The surface covered by the binder, a nanobody, consisted of one helix and the neighbouring loops of a DUF3343 domain-containing protein from Treponema pedis. All structures and binding outcomes described here were computed, and none was measured experimentally.

Target sequence: MNTEVFAIFSFSSSHYAIAAEIAVKGKEEARLIPLPPEISAGCGLVLRVKEDAVKNTAELLNGAEIPYEEIYKLTVENKKRIAEKYDLL

Starting nanobody: QVQLVESGGGLVQAGGSLRLSCGASGTDISDYGMGWYRQASGKQRELVASITSYGNTYYADSVKGRFTISRDNAKNTVYLQMNSLKPEDTAVYYCKAWILRGSSYEEYWGQGTQVTVSS

Modelled complex:
Amino acid sequence: MNTEVFAIFSFSSSHYAIAAEIAVKGKEEARLIPLPPEISAGCGLVLRVKEDAVKNTAELLNGAEIPYEEIYKLTVENKKRIAEKYDLL
Amino acid sequence: QVQLVESGGGLVQAGGSLRLSCGASGTDISDYGMGWYRQASGKQRELVASITSYGNTYYADSVKGRFTISRDNAKNTVYLQMNSLKPEDTAVYYCKAWILRGSSYEEYWGQGTQVTVSS
């Protein structure tokens, strides 16, 4: 059984999500994915990164003046997903 | 308490170079993102360059190829090497440090150092 843990950055618009993917491209492994329903019933794009990339990604986005709303921890185990708000440190 | 002090500003002729320094105290900047901003008289403050705690850099288009940001964590200092200076680079330059704590950023600003580029 494999457990994978990701971090999800949410944004107020798809414009910011796309800008965020561009800002981290080539620096961190990142993907735009649809907003997981475990986080919200809404629609939109979020940026998914590996858990160990959260700090660098947050710093990259802040350093490029790309605002994000929330960071979530997304745990994937046996095709089941659990999302919870992420606190650094 | 984080405190940032900029230095190295001054008057320089167009085409010249300056190196700005931002010395930090009250914390170890190795965990912080760092950046340089500038504000020309009558204009909004704008990002010039930034560097993450992992060393990734970002530059405004107006300074790419001319300015270089770097950090020396052992000296608790961040630098901005400014080459090929233009009169348009005239501004007060500010150092910023930031760190993500919980769901919000803590950020700190220096007092600024004046850079004046004469033609």
């Amino acid at each position: 059984m494999n457990t994978e843990v990701f971090a999800i950055f949410s944004f107020s618009s798809s414009h910011y999500a796309i800008a965020a993917e561009i800002a981290v491209k080539g620096k961190e492994e990142a993907r735009l994915i649809p907003l997981p329903p475990e986080i919200s019933a809404g629609c939109g794009l979020v940026l998914r990164v590996k858990e160990d990339a959260v700090k660098n990604t947050a710093e990259l986005l802040n350093g490029a003046e790309i605002p994000y709303e929330e960071i979530y921890k997304l745990t994937v185990e046996n095709k089941k997903r659990i999302a919870e708000k992420y606190d650094l440190l | 308490q984080v405190q940032l002090v900029e230095s190295g500003g001054g008057l320089v002729q167009a085409g010249g170079s300056l190196r700005l320094s931002c010395g930090a105290s009250g914390t170890d900047i190795s965990d912080y993102g760092m950046g340089w901003y500038r504000q020309a008289s009558g204009k909004q403050r704008e990002l010039v360059a930034s560097i993450t705690s992992y060393g990734n850099t970002y530059y405004a288009d107006s300074v790419k190829g001319r300015f270089t940001i770097s950090r020396d964590n052992a000296k608790n200092t961040v630098y901005l090497q400014m080459n090929s200076l233009k009169p348009e680079d005239t501004a007060v330059y500010y150092c910023k440090a930031w760190i993500l704590r919980g769901s919000s950023y803590e950020e700190y600003w220096g007092q600024g150092t004046q850079v004046t580029v004469s033609s």

Residues were numbered sequentially along each chain, without an antibody scheme. In the starting design, CDR2 lay along the helix, where binder Ser50, Thr52 and Ser53 formed hydrogen bonds to target Gly63, Asn56 and Glu59, respectively. Asp31 of CDR1 paired with target Lys55, and CDR3 reached the surface through its Trp98, Leu100 and Tyr105.

In trial 1, p.Tyr54Lys + p.Glu107Pro was predicted to bind far better than the starting design. In CDR2, Tyr54 had rested against target Lys55 and Asn56, whereas the lysine kept the latter contact and formed a salt bridge with target Glu28. Position 107 in CDR3 had no stable contact before or after, although nearby binder Ser103 gained contacts with target Tyr68 and Ile71. The charge pair was a plausible contributor, but this trial could not separate the two mutations. Both were carried forward.

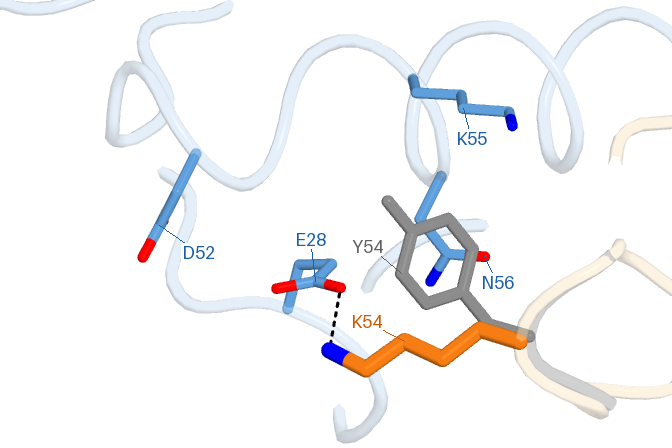
The p.Tyr54Lys mutation, with the old side chain in gray, the new one in orange, and target Glu28, Asp52, Lys55 and Asn56 in blue. The close-ups each come from a single predicted structure, whose polar contacts are dashed; some don't hold up in repeat predictions, and the text doesn't count them.

Trial 2 added p.Gly33Lys to the best design so far, and the modelled interaction became much weaker. This CDR1 glycine had only grazed target Glu59, and the lysine variant could not be placed reliably on the target. A long, charged side chain may have been hard to accommodate so close to the helix.

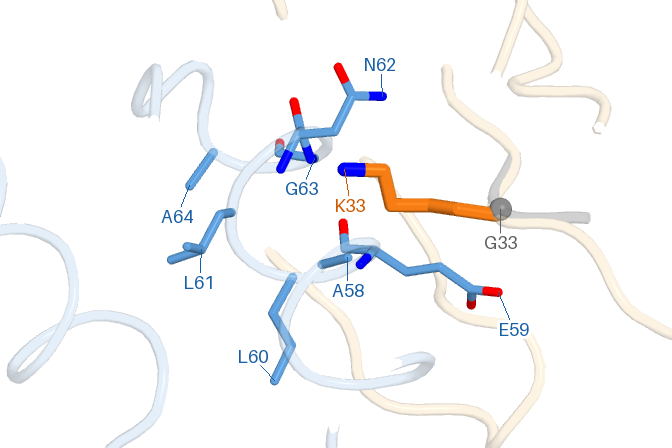
The p.Gly33Lys variant laid onto the earlier design's pose, beside target residues Ala58 to Ala64.

With p.Ser53Arg, in trial 3, the nanobody was predicted to bind far worse. The CDR2 serine had hydrogen-bonded to target Glu59 through both backbone and side chain. No dependable model of the arginine complex emerged, so it could only be inferred that the added bulk disrupted this close fit despite the complementary charge.

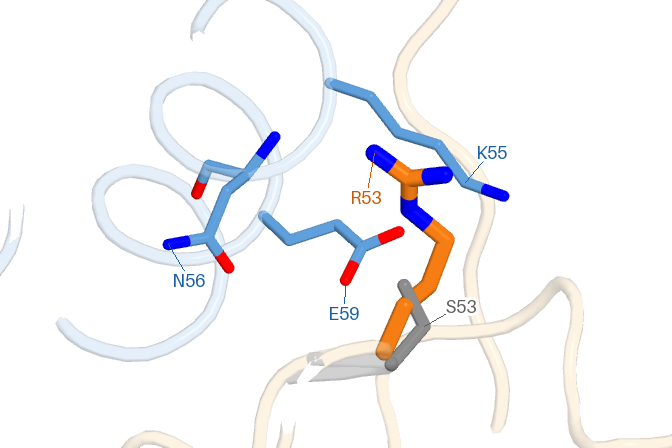
The p.Ser53Arg variant superimposed on the earlier design's pose, with target Lys55, Asn56 and Glu59.

Trial 4, p.Asn56Asp in CDR2, strengthened the modelled interaction, and the mutation was retained. Like the asparagine, the aspartate lay against target Lys27 and hydrogen-bonded to target Asn56. Its negative charge may have suited that lysine, but it also sat near the like-charged target Glu28, and binder Asp31 lost its backbone hydrogen bond to target Lys55. The contacts alone did not explain the gain.

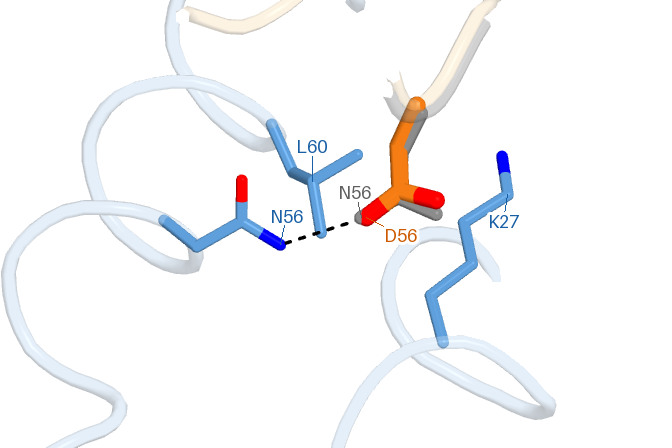
Binder mutation p.Asn56Asp beside target Lys27, Asn56 and Leu60.

Trial 5 restored the original tyrosine with p.Lys54Tyr, which was predicted to bind worse than the best design so far. The ring again lay against target Lys55 and Asn56, and the salt bridge to target Glu28 disappeared. Because binder Pro107 stayed in place, this comparison showed a benefit from the lysine itself, probably through charge pairing.

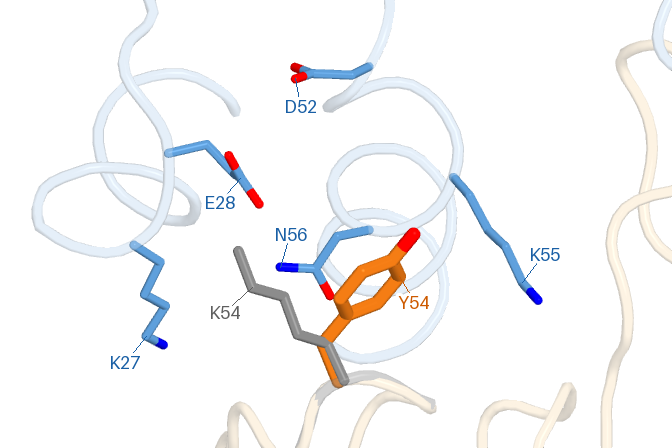
The p.Lys54Tyr mutation with target Lys27, Glu28, Asp52, Lys55 and Asn56.

In trial 6, p.Gly33Ala was predicted to bind better and was carried forward. The added methyl group settled against target Glu59, which glycine had scarcely reached, and may have filled a small gap or stiffened CDR1. Elsewhere, framework Tyr37 gained a hydrogen bond to target Glu65, and binder Asp31 exchanged its salt bridge with target Lys55 for a backbone hydrogen bond. In CDR3, Leu100 lost contact with target Ala58, and Ser103 lost its hydrogen bond to target Tyr68.

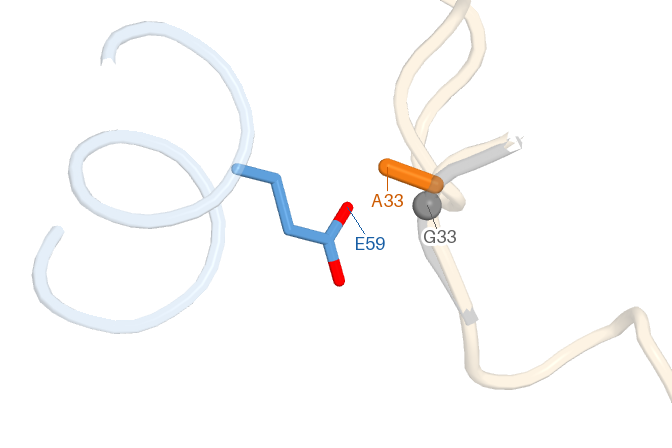
The p.Gly33Ala mutation next to target Glu59.

The p.Asp56His mutation of trial 7 weakened the modelled interaction. Histidine preserved the contact with target Lys27 and the hydrogen bond to target Asn56, although binder Thr52 no longer sat snugly against that asparagine. Removing the negative charge near target Glu28 thus brought no net benefit, suggesting that the charge was useful at this position.

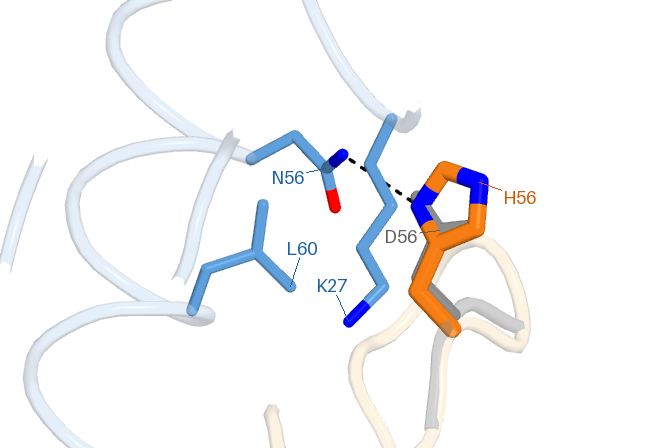
The p.Asp56His mutation among target Lys27, Asn56 and Leu60.

Trial 8 introduced p.Trp98Asn in CDR3, and the variant was predicted to bind much worse. The indole ring had covered target Asn62 and Gly63, whereas asparagine offered only a hydrogen bond to the former. Binder Tyr37 and Tyr105 also lost their contacts with target Glu65 and Leu88, respectively. A glycine leaves the helix backbone exposed, and a broad ring probably covered that patch in a way a small amide could not.

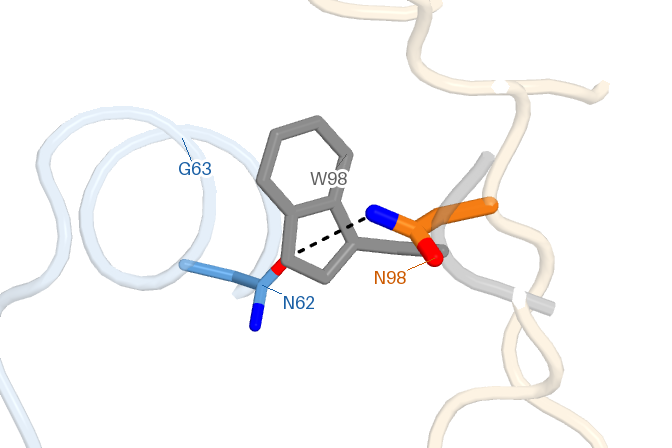
The p.Trp98Asn mutation facing target Asn62 and Gly63.

In trial 9, p.Tyr32Phe left the modelled interaction essentially unchanged and was not retained. Either ring at this CDR1 position made only marginal contact with target Glu59, so the hydroxyl group appeared to contribute little.

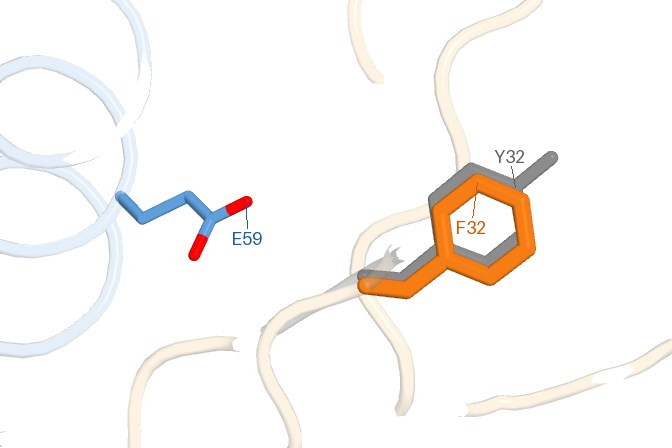
The p.Tyr32Phe mutation and target Glu59.

After p.Tyr105Thr in trial 10, the modelled interaction was weaker. The CDR3 tyrosine had spanned target Ala58 on the helix and Leu88 near the C terminus, while the shorter threonine touched target Asn62 instead. Binder Leu100 gained contact with target Ala58 but lost target Leu89, and binder Tyr37 parted from target Glu65. A restored salt bridge between binder Asp31 and target Lys55 apparently did not make up for the missing ring.

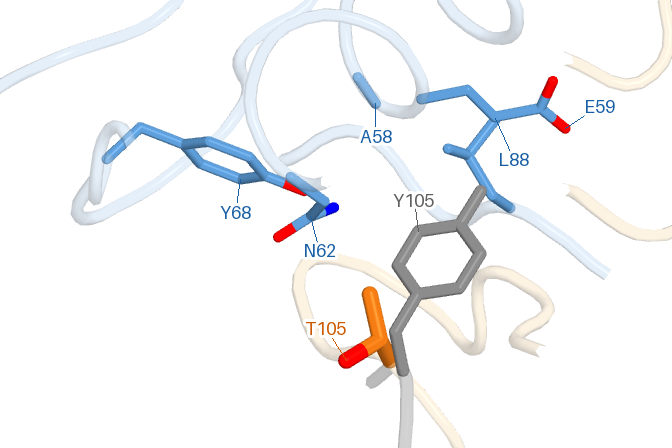
The p.Tyr105Thr mutation with target Ala58, Glu59, Asn62, Tyr68 and Leu88.

Trial 11, p.Thr52Leu, gave a design predicted to bind far worse. Leucine still contacted target Glu59 and Leu60 but lacked the hydroxyl needed for threonine's hydrogen bond to target Asn56. The salt bridge from binder Lys54 to target Glu28 and the contact of binder Asp56 with target Lys27 were also lost, suggesting that the larger side chain unseated the neighbouring part of CDR2.

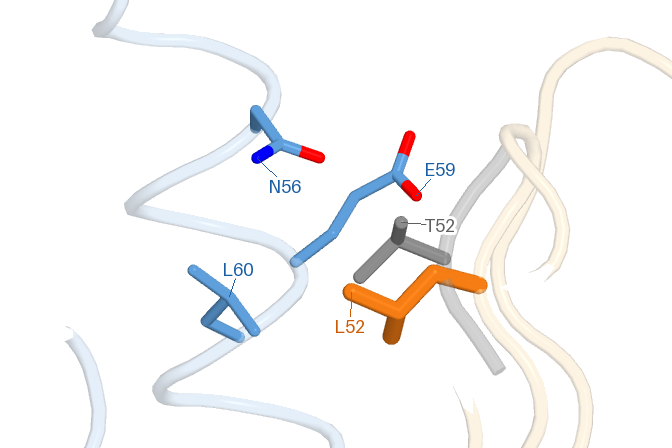
The p.Thr52Leu mutation against target Asn56, Glu59 and Leu60.

In trial 12, p.Ser53Asp made the modelled interaction weaker. Aspartate kept the backbone hydrogen bond to target Glu59 and gained a salt bridge with target Lys55. However, it replaced a hydroxyl bonded to that glutamate with a like charge, which probably cost more than the new pair returned.

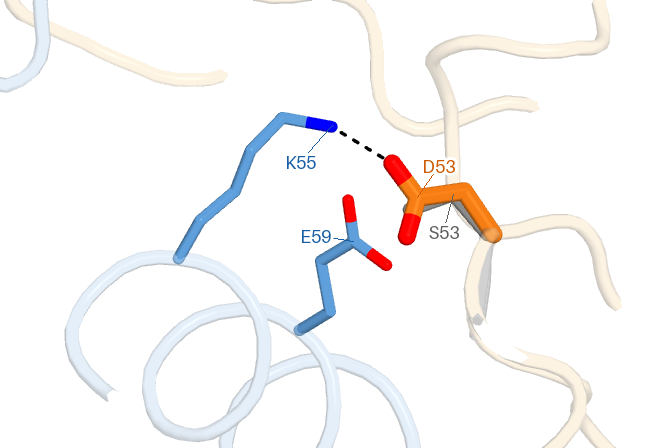
The p.Ser53Asp mutation near target Lys55 and Glu59.

The variant in trial 13, p.Asp56Phe, was predicted to bind worse. The ring lay against target Lys27, Asn56 and Leu60 but could not reproduce the aspartate's hydrogen bond. Hydrogen bonds from binder Thr52 to target Asn56 and from the backbone of binder Thr57 to target Lys27 also disappeared. Added nonpolar contact seemed a poor substitute for this polar network.

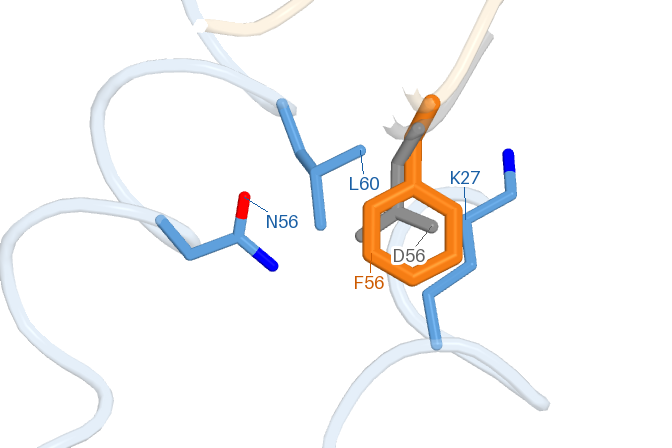
The p.Asp56Phe mutation alongside target Lys27, Asn56 and Leu60.

With p.Ala33Leu in trial 14, predicted binding stayed about the same, and alanine was kept. Leucine extended beyond target Glu59 to touch Asn62 and Gly63 as well, but binder Trp98 lost contact with that glycine, and binder Thr52 fitted less closely against target Asn56. Gains and losses may have cancelled. The tolerance of leucine also implied that bulk alone did not explain the earlier lysine result.

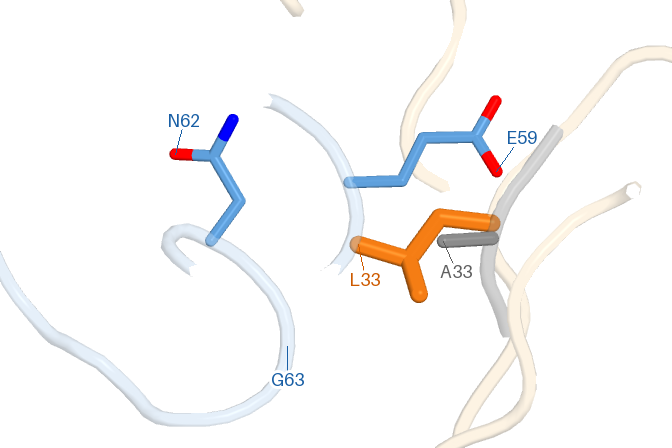
The p.Ala33Leu mutation with target Glu59, Asn62 and Gly63.

Trial 15 made the CDR2 mutation p.Ser50Asn, and the modelled interaction grew weaker. Both residues touched target Gly63 and hydrogen-bonded to its backbone. The differences lay nearby, chiefly at framework Leu47, which lost contact with target Ala64 and Glu65. The longer amide may have held this part of the nanobody away from the surface.

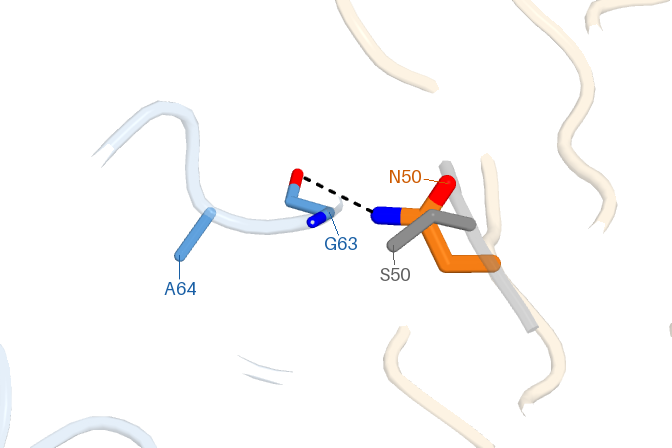
The p.Ser50Asn mutation beside target Gly63 and Ala64.

In trial 16, p.Ala33Leu + p.Asp56Asn was predicted to bind worse than the best design so far. Leucine again reached target Glu59, Asn62 and Gly63, while binder Trp98 lost target Gly63 and binder Tyr105 lost target Ala58. The asparagine kept the contacts with target Lys27 and Asn56 and added one with target Leu60. Since leucine alone had been neutral and aspartate had outperformed asparagine in trial 4, loss of the negative charge was the likelier cause.

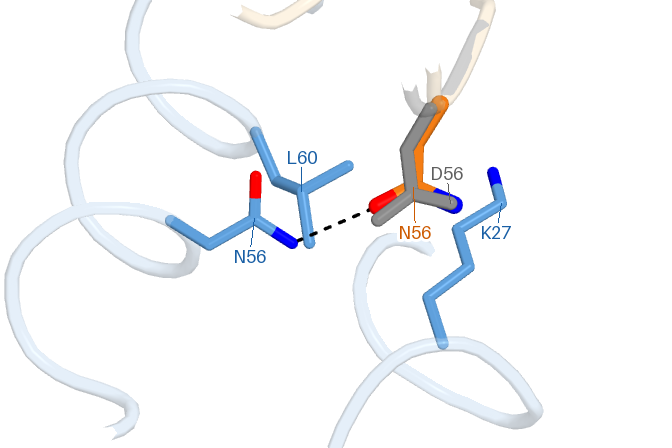
Binder mutation p.Asp56Asn with target Lys27, Asn56 and Leu60.

The best design overall was that of trial 6, carrying p.Gly33Ala + p.Tyr54Lys + p.Asn56Asp + p.Glu107Pro. It was predicted to bind far better than the starting nanobody, and its interface was modelled with confidence.

Final nanobody: QVQLVESGGGLVQAGGSLRLSCGASGTDISDYAMGWYRQASGKQRELVASITSKGDTYYADSVKGRFTISRDNAKNTVYLQMNSLKPEDTAVYYCKAWILRGSSYEPYWGQGTQVTVSS

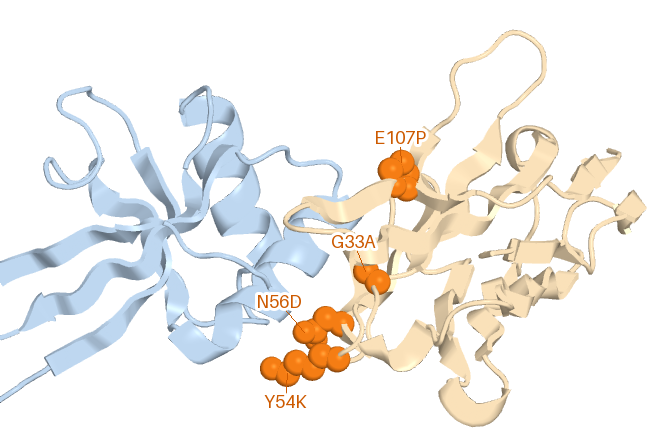
The whole final complex, with the target in pale blue, the binder in pale orange, and side chains that differ from the start as orange spheres.

Against this target, the predictions favored a compact, polar CDR2. Binder Ser50, Thr52 and Ser53 supplied small hydroxyl side chains for hydrogen bonds to target Gly63, Asn56 and Glu59. Beside them, the preferred residues were a lysine at binder position 54, paired with target Glu28, and an aspartate at 56, next to target Lys27. In CDR3, the models favored large aromatic side chains, with Trp98 over target Asn62 and Gly63, and Tyr105 across target Ala58 and Leu88. Binder position 33 suited a nonpolar residue, with alanine sufficient, while the contribution of binder Pro107 remained unresolved. The changes to avoid in the binder, on these predictions, were larger side chains at 50, 52 or 53, lysine at 33, loss of the charges at 54 and 56, and small polar replacements for the rings at 98 and 105.